Biochemist: The target is a 3-hydroxyanthranilate 3,4-dioxygenase-like protein from jawed vertebrates.

Target sequence: ELLKETPFPLNSTTVMEPFSFQGWLSDHRGEIKQKKSLSMFGDNFETEVIAYGPGTTEKSKKNSDIWIWQLEGTSTVTMDGKTLTLSAGDSLLVRAQSMYCWKRAEECVALCIAQDPKRKQPYT

Starting minibinder: SNETPAERERRVRRIVDELAYLVVQGRLAEAKRVARREVAEMDKASLQAMVMLLLDRTPQYKKTGFGNDFARLIRIVPYAIDDVQRQ

Backbone model:
């Protein structure tokens, strides 16, 4: 009860501009579609959040685990010859060093949450 | 089972606040256990609400100096989801 207070209130009334992820997505939807992806944050953090639009990520392998979260539309992930279809609300954890291909349909919006995206060695 | 959207939001907010508290206190093992327990009882809509809340709060964490704590928090949720799905 009292021990659940944090040093920073997550719903603080501090005078700052409100942030809405849905608003950010709406404002950047064109850019995400045009550039295939757009990072929301990740500079100097241990974690990066990247929004992805339509397109294909060809044969890829990351040194860290990534989490794919399908927000809108559909996509498919192919790993080890198996194809998995992601619909809105679905998610998938792709382990470090897994070879995958990710095809995103025309109306796709998905998030990729990556651990330590600049990591040069695999997670252990 | 007849949880209204407002009740869902309050429950999800309470869970996120508890996880954030534990992470800030350095109680990472406990944060992971709580996350797995709570995620196991969440439907897809509640999981989406939780992740959306974390994303909404990203600028506040960055501006207040808790960026590393937030990075740990946002990772804990995906791993909890994966753990539950493997059961």
């Amino acid at each position: 009860e009292l021990l659940k207070e944090t040093p920073f209130p997550l719903n603080s009334t501090t005078v700052m501009e409100p942030f809405s992820f849905q608003g950010w997505l709406s404002d950047h939807r064109g850019e995400i579609k045009q550039k295939k992806s757009l990072s929301m944050f990740g500079d100097n953090f241990e974690t990066e959040v990247i929004a992805y639009g339509p397109g294909t990520t060809e044969k890829s392998k990351k040194n860290s685990d990534i989490w794919i979260w399908q927000l809108e539309g559909t996509s498919t992930v192919t790993m080890d010859g198996k194809t998995l279809t992601l619909s809105a609300g679905d998610s998938l954890l792709v382990r470090a060093q897994s070879m995958y291909c990710w095809k995103r349909a025309e109306e796709c919006v998905a998030l990729c949450i990556a651990q330590d995206p600049k990591r040069k060695q695999p997670y252990t | 089972s007849n949880e209204t959207p407002a009740e869902r939001e309050r429950r999800v907010r309470r869970i996120v606040d508890e996880l954030a508290y534990l992470v800030v206190q350095g109680r990472l093992a406990e944060a992971k256990r709580v996350a797995r327990r709570e995620v196991a009882e969440m439907d897809k809509a509640s999981l989406q609400a939780m992740v959306m809340l974390l994303l909404d709060r990203t600028p506040q964490y960055k501006k207040t100096g808790f960026g590393n704590d937030f990075a740990r928090l946002i990772r804990i949720v995906p791993y909890a989801i994966d753990d539950v799905q493997r059961q």

Structural biologist: All structures and outcomes here are computed, with each substitution's effect inferred from a predicted interface rather than measured.

Biochemist: What does E18D do, in the binder's first helix?

Structural biologist: Predicted binding is essentially unchanged, so the parent stays. Glutamate only grazes the target's K4, and the shorter aspartate makes no lasting contact.

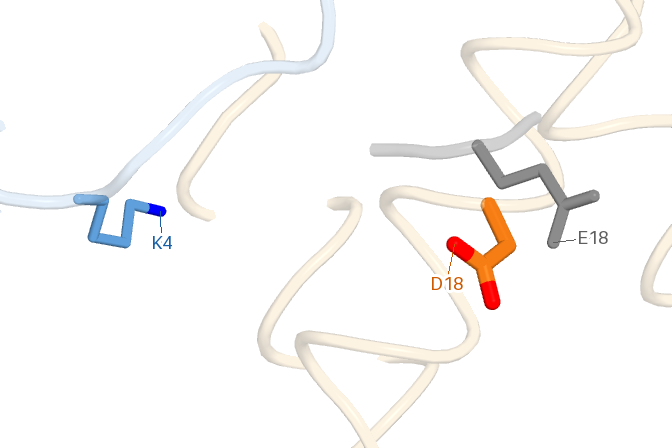
E18D near the target's K4, with the old side chain gray, the new one orange and target residues blue. Each close-up shows one of several predicted models, with close polar atoms joined by dashes; only those that persist from model to model count as bonds in the text.

Biochemist: And K63N, in a loop, with P78L in helix 4?

Structural biologist: This mutant is expected to be a stronger binder and becomes the parent. Position 63 gives up the target's M16. Like proline, L78 rests on the target's W67, but it adds a backbone hydrogen bond there and reaches I113. Leucine may fill this hydrophobic patch better, though neither substitution is tested alone.

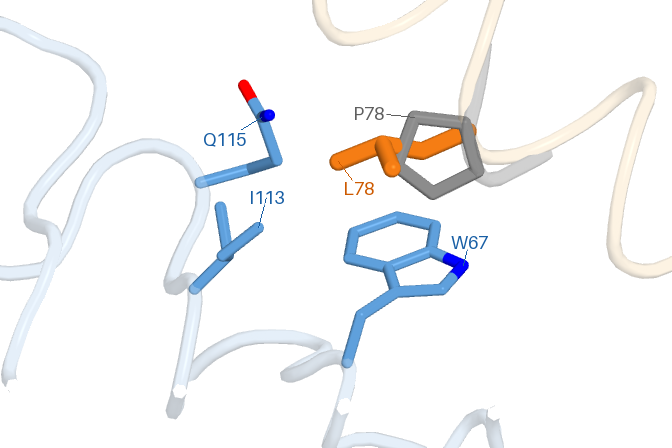
P78L with the target's W67, I113 and Q115.

Biochemist: What about L55Q and D56T, in helix 3?

Structural biologist: Expect a much weaker binder; we keep the parent. L55 sits against the target's F21 and V49, whereas polar glutamine merely brushes that hydrophobic surface. Threonine also loses D56's hydrogen bond to the backbone of target F21. Either loss could matter.

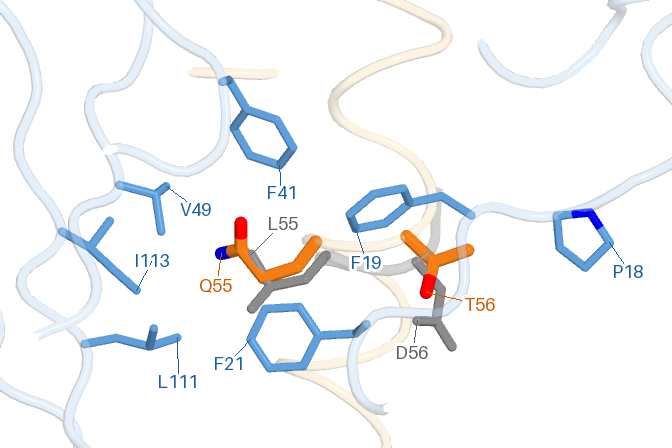
L55Q and D56T among the target's F19, F21, F41 and V49.

Biochemist: Y61I in helix 3, plus A71Q in helix 4?

Structural biologist: The pair is predicted to give a weaker binder and is dropped. Isoleucine keeps tyrosine's contact with the target's F8. Glutamine hydrogen-bonds to the target's T47 and Q115, which alanine hardly reaches, but the binder shifts position. The added bulk may disturb the fit, although I61 could also be responsible.

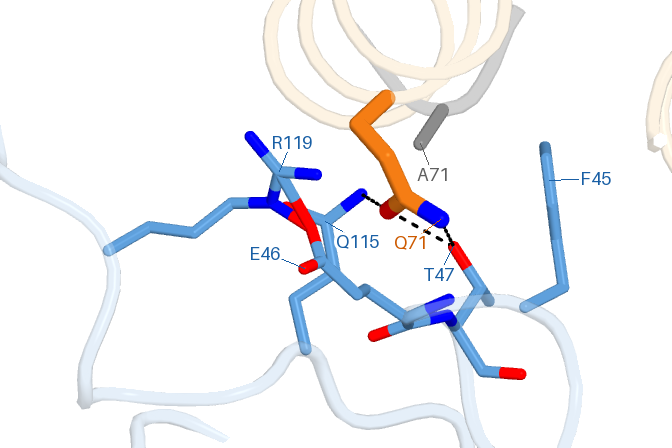
A71Q beside the target's E46, T47 and Q115.

Biochemist: How does P59Q fare, in helix 3?

Structural biologist: We expect a stronger binder, and it is the new parent. Glutamine retains proline's packing on the target's F19 and F41 and adds a hydrogen bond to the M40 backbone. The binder resettles, with its Q60 pairing backbone to backbone with the target's E17, so the benefit may extend beyond one side chain.

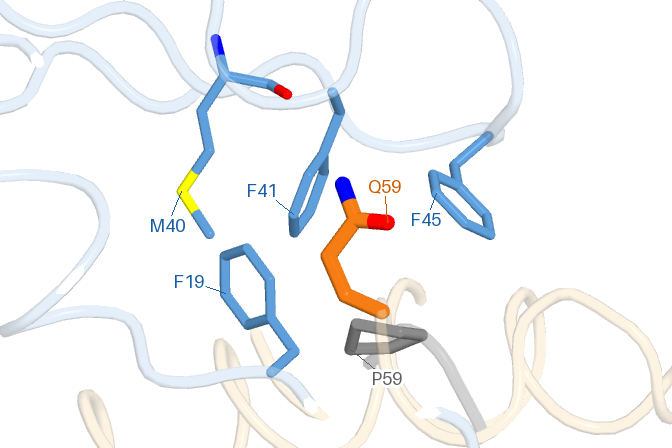
P59Q with the target's F19, M40 and F41.

Biochemist: Suppose we combine L55A and Q59E?

Structural biologist: That mutant should be a far weaker binder, by prediction, and is set aside. Alanine loses leucine's contacts with the target's F21 and V49, probably leaving a gap. Glutamate still lies on the target's F19 and F41, but brings a charge and loses the bond to the M40 backbone, for which it has no side-chain donor.

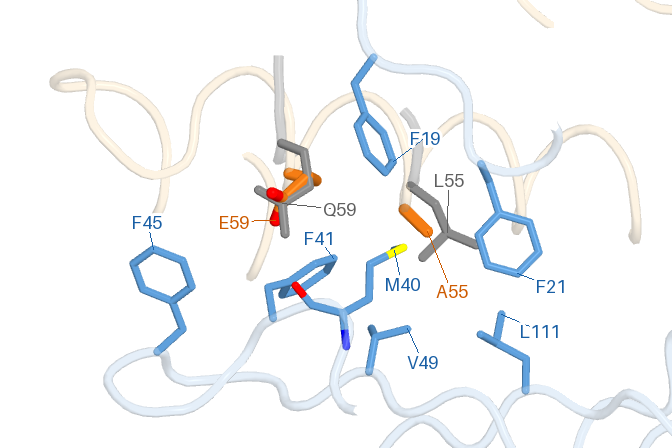
L55A and Q59E near the target's F19, F21, M40 and F41.

Biochemist: Q48S in helix 3, with D82M in helix 4?

Structural biologist: A much weaker binder is expected, so the parent stands. Serine nearly loses glutamine's contact with the target's W69, while methionine touches the target's L93 just as aspartate does. The binder's Q59 also loses its hydrogen bond. These changes don't clearly explain so large a drop.

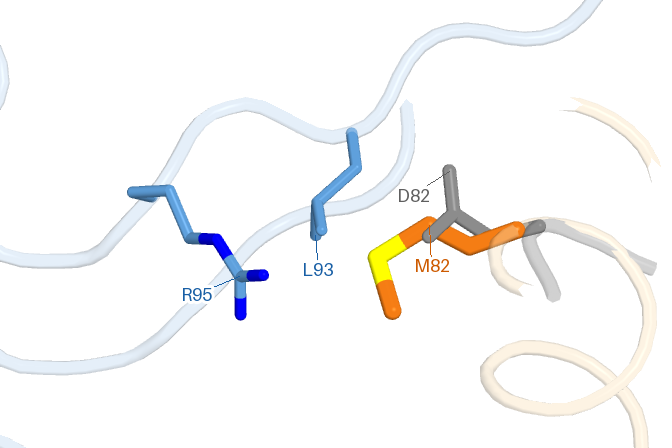
D82M beside the target's L93 and R95.

Biochemist: What happens with Y61H and F66Y, at the facing ends of helices 3 and 4?

Structural biologist: Together they yield what is expected to be a stronger binder, and both carry forward. The two rings trade target partners: position 61 leaves F8 and T14 for L10 while keeping M16, and position 66 moves from L10 to F8. The binder's Y21 also gains F8. This arrangement may suit that target loop better, even though Q59 loses its hydrogen bond.

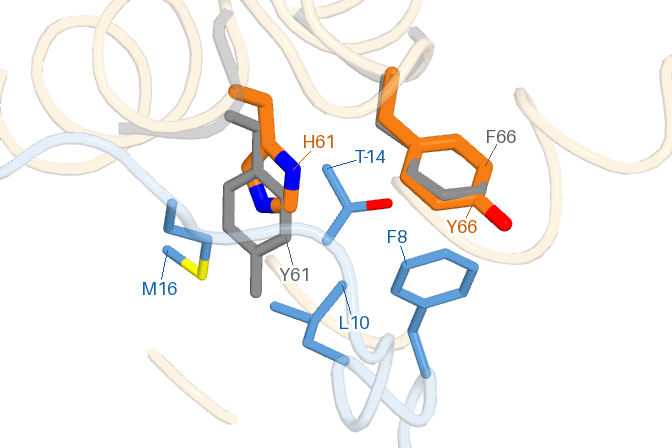
Y61H and F66Y with the target's F8, L10, T14 and M16.

Biochemist: And Q48M by itself?

Structural biologist: It makes no real difference to predicted binding and isn't kept. Methionine covers the target's W69 as glutamine does and also touches G89, so glutamine's amide seems dispensable.

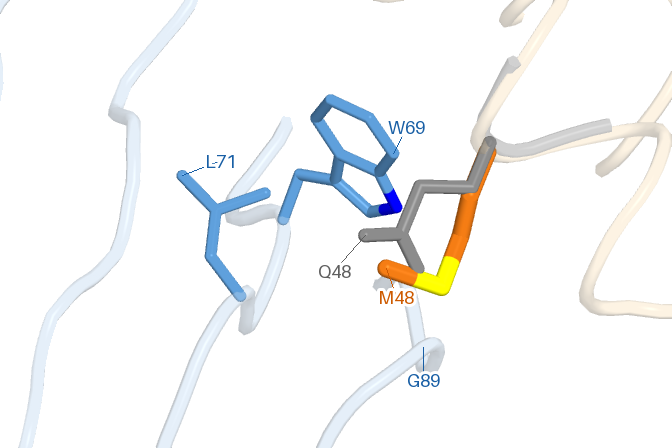
Q48M with the target's W69, L71 and G89.

Biochemist: N63M in the loop, with I74F in helix 4?

Structural biologist: Here the expectation is a weaker binder, and the parent remains. Methionine touches the target's E17 but loses asparagine's hydrogen bond to it. Phenylalanine packs on the target's I113, which isoleucine only skims, while the binder's N68 loses its bond to the target's E46 backbone. The lost polar contacts may outweigh the extra packing.

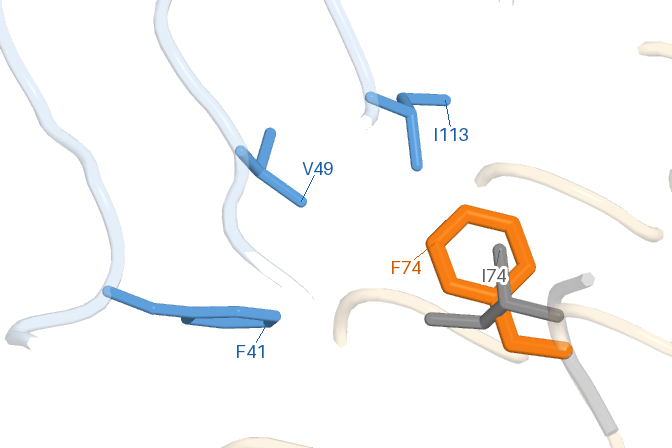
I74F near the target's F41, V49 and I113.

Biochemist: Does R57K, in helix 3, change anything?

Structural biologist: The prediction stays level, and we retain arginine. Neither side chain holds a contact with the target, and the positive charge is preserved.

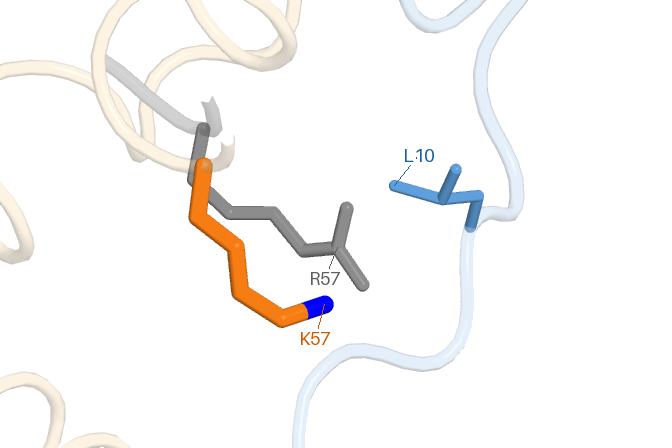
R57K and the target's L10.

Biochemist: How about Q59N, with G67V in helix 4?

Structural biologist: This one is expected to be a far weaker binder and is discarded. Asparagine keeps the target's F19 and adds F41. Valine loses glycine's faint contact with the target's F45, and the binder's T58 comes off F45 too. A branched side chain may fit poorly at 67, but the shorter residue at 59 could also contribute.

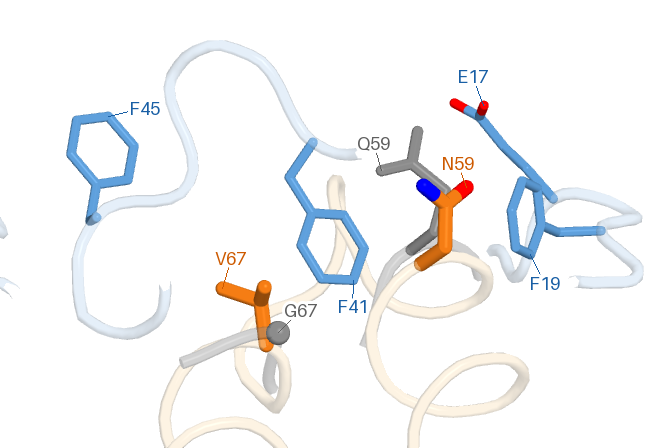
Q59N and G67V near the target's F19, F41 and F45.

Biochemist: What does L55E do alone?

Structural biologist: It makes a much weaker binder in the prediction, so leucine stays. Glutamate still meets the target's F41 and V49 but loses F21, and burying a charge there is probably costly. Alongside the glutamine and alanine mutants, this suggests that position 55 needs a sizeable hydrophobic side chain.

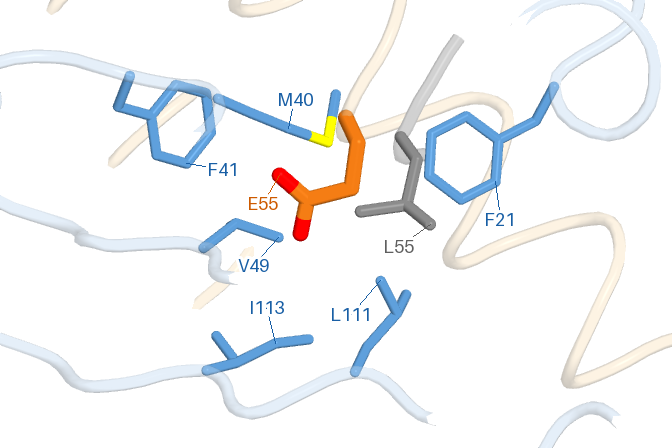
L55E among the target's F21, F41 and V49.

Biochemist: And E18D on the current parent?

Structural biologist: Predicted binding again holds steady, and it isn't adopted. Aspartate now forms a salt bridge with the target's K4, where glutamate has no stable contact. An ion pair at the edge of the interface may be worth little.

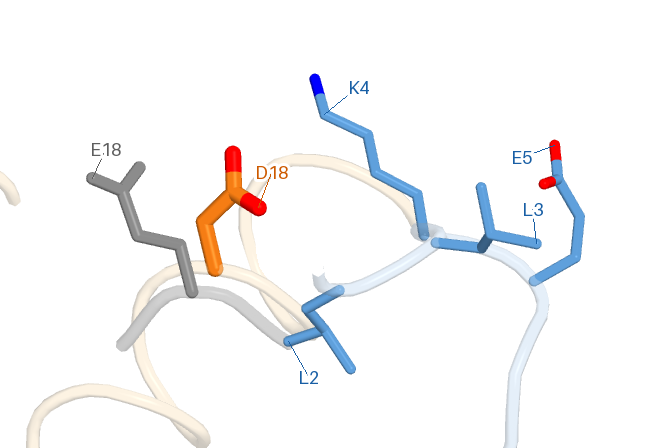
E18D beside the target's L3 and K4.

Biochemist: Q48A together with N68D, in helix 4?

Structural biologist: The mutant is expected to bind about as well as the parent, which we keep. Even alanine maintains contact with the target's W69. Aspartate preserves asparagine's hydrogen bond to the target's E46 backbone and gains a salt bridge with R119, perhaps offset by repulsion from the E46 side chain.

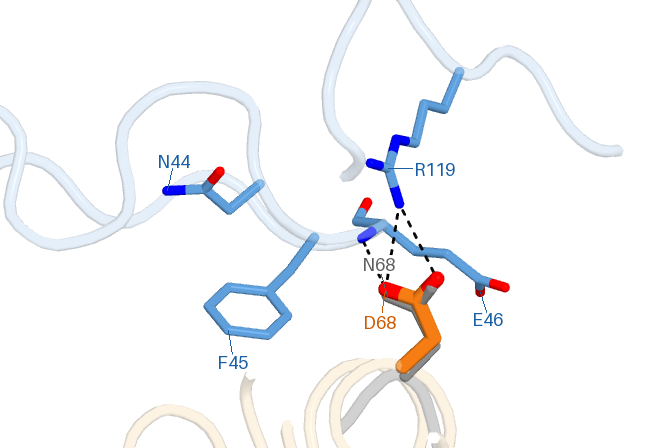
N68D with the target's E46 and R119.

Biochemist: What of V34L, in helix 2?

Structural biologist: No appreciable change is predicted, and valine stays. Neither residue makes a persistent contact with the target.

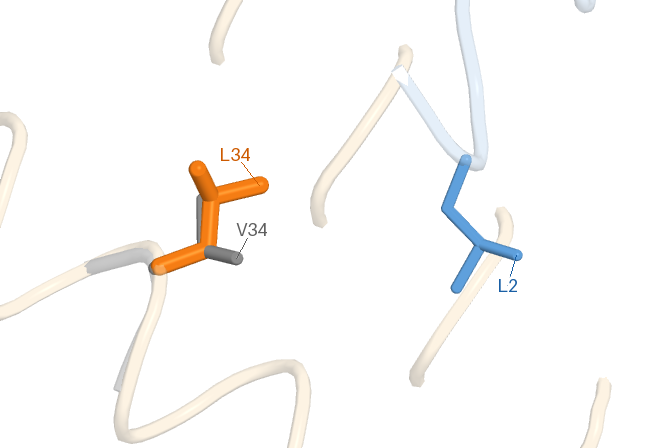
V34L and the target's L2.

Biochemist: Which design comes out best overall?

Structural biologist: The one carrying P59Q, Y61H, K63N, F66Y and P78L. It is expected to be a much stronger binder than the starting design, and its interface is predicted with confidence.

Final sequence: SNETPAERERRVRRIVDELAYLVVQGRLAEAKRVARREVAEMDKASLQAMVMLLLDRTQQHKNTGYGNDFARLIRIVLYAIDDVQRQ

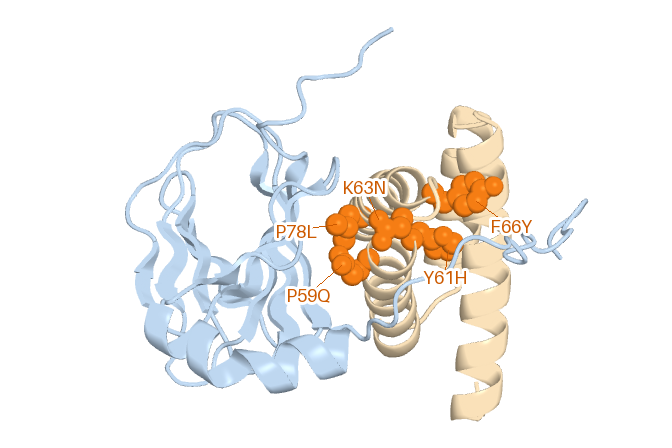
The final complex, with the target pale blue, the binder pale orange and side chains that differ from the start as orange spheres.

Biochemist: So what does this target want from a binder?

Structural biologist: The predictions favor hydrophobic packing from helices 3 and 4, flanked by hydrogen bonds. The clearest single-substitution evidence is for leucine at 55, against the target's F21, F41 and V49, and glutamine rather than proline at 59, against its F19.

With support only from paired substitutions, they also favor leucine at 78 on the target's W67 and I113, histidine at 61 and tyrosine at 66 along its F8 to M16 stretch, and hydrogen bonding from D56 and N63 to its F21 backbone and E17. Position 48 accepts glutamine, methionine or alanine, while conservative changes at 18, 34 and 57 matter little.

Above all, the predictions argue against small, polar or charged residues at 55. More tentatively, they discourage added bulk at 67, 71 and 74, and serine at 48 combined with methionine at 82.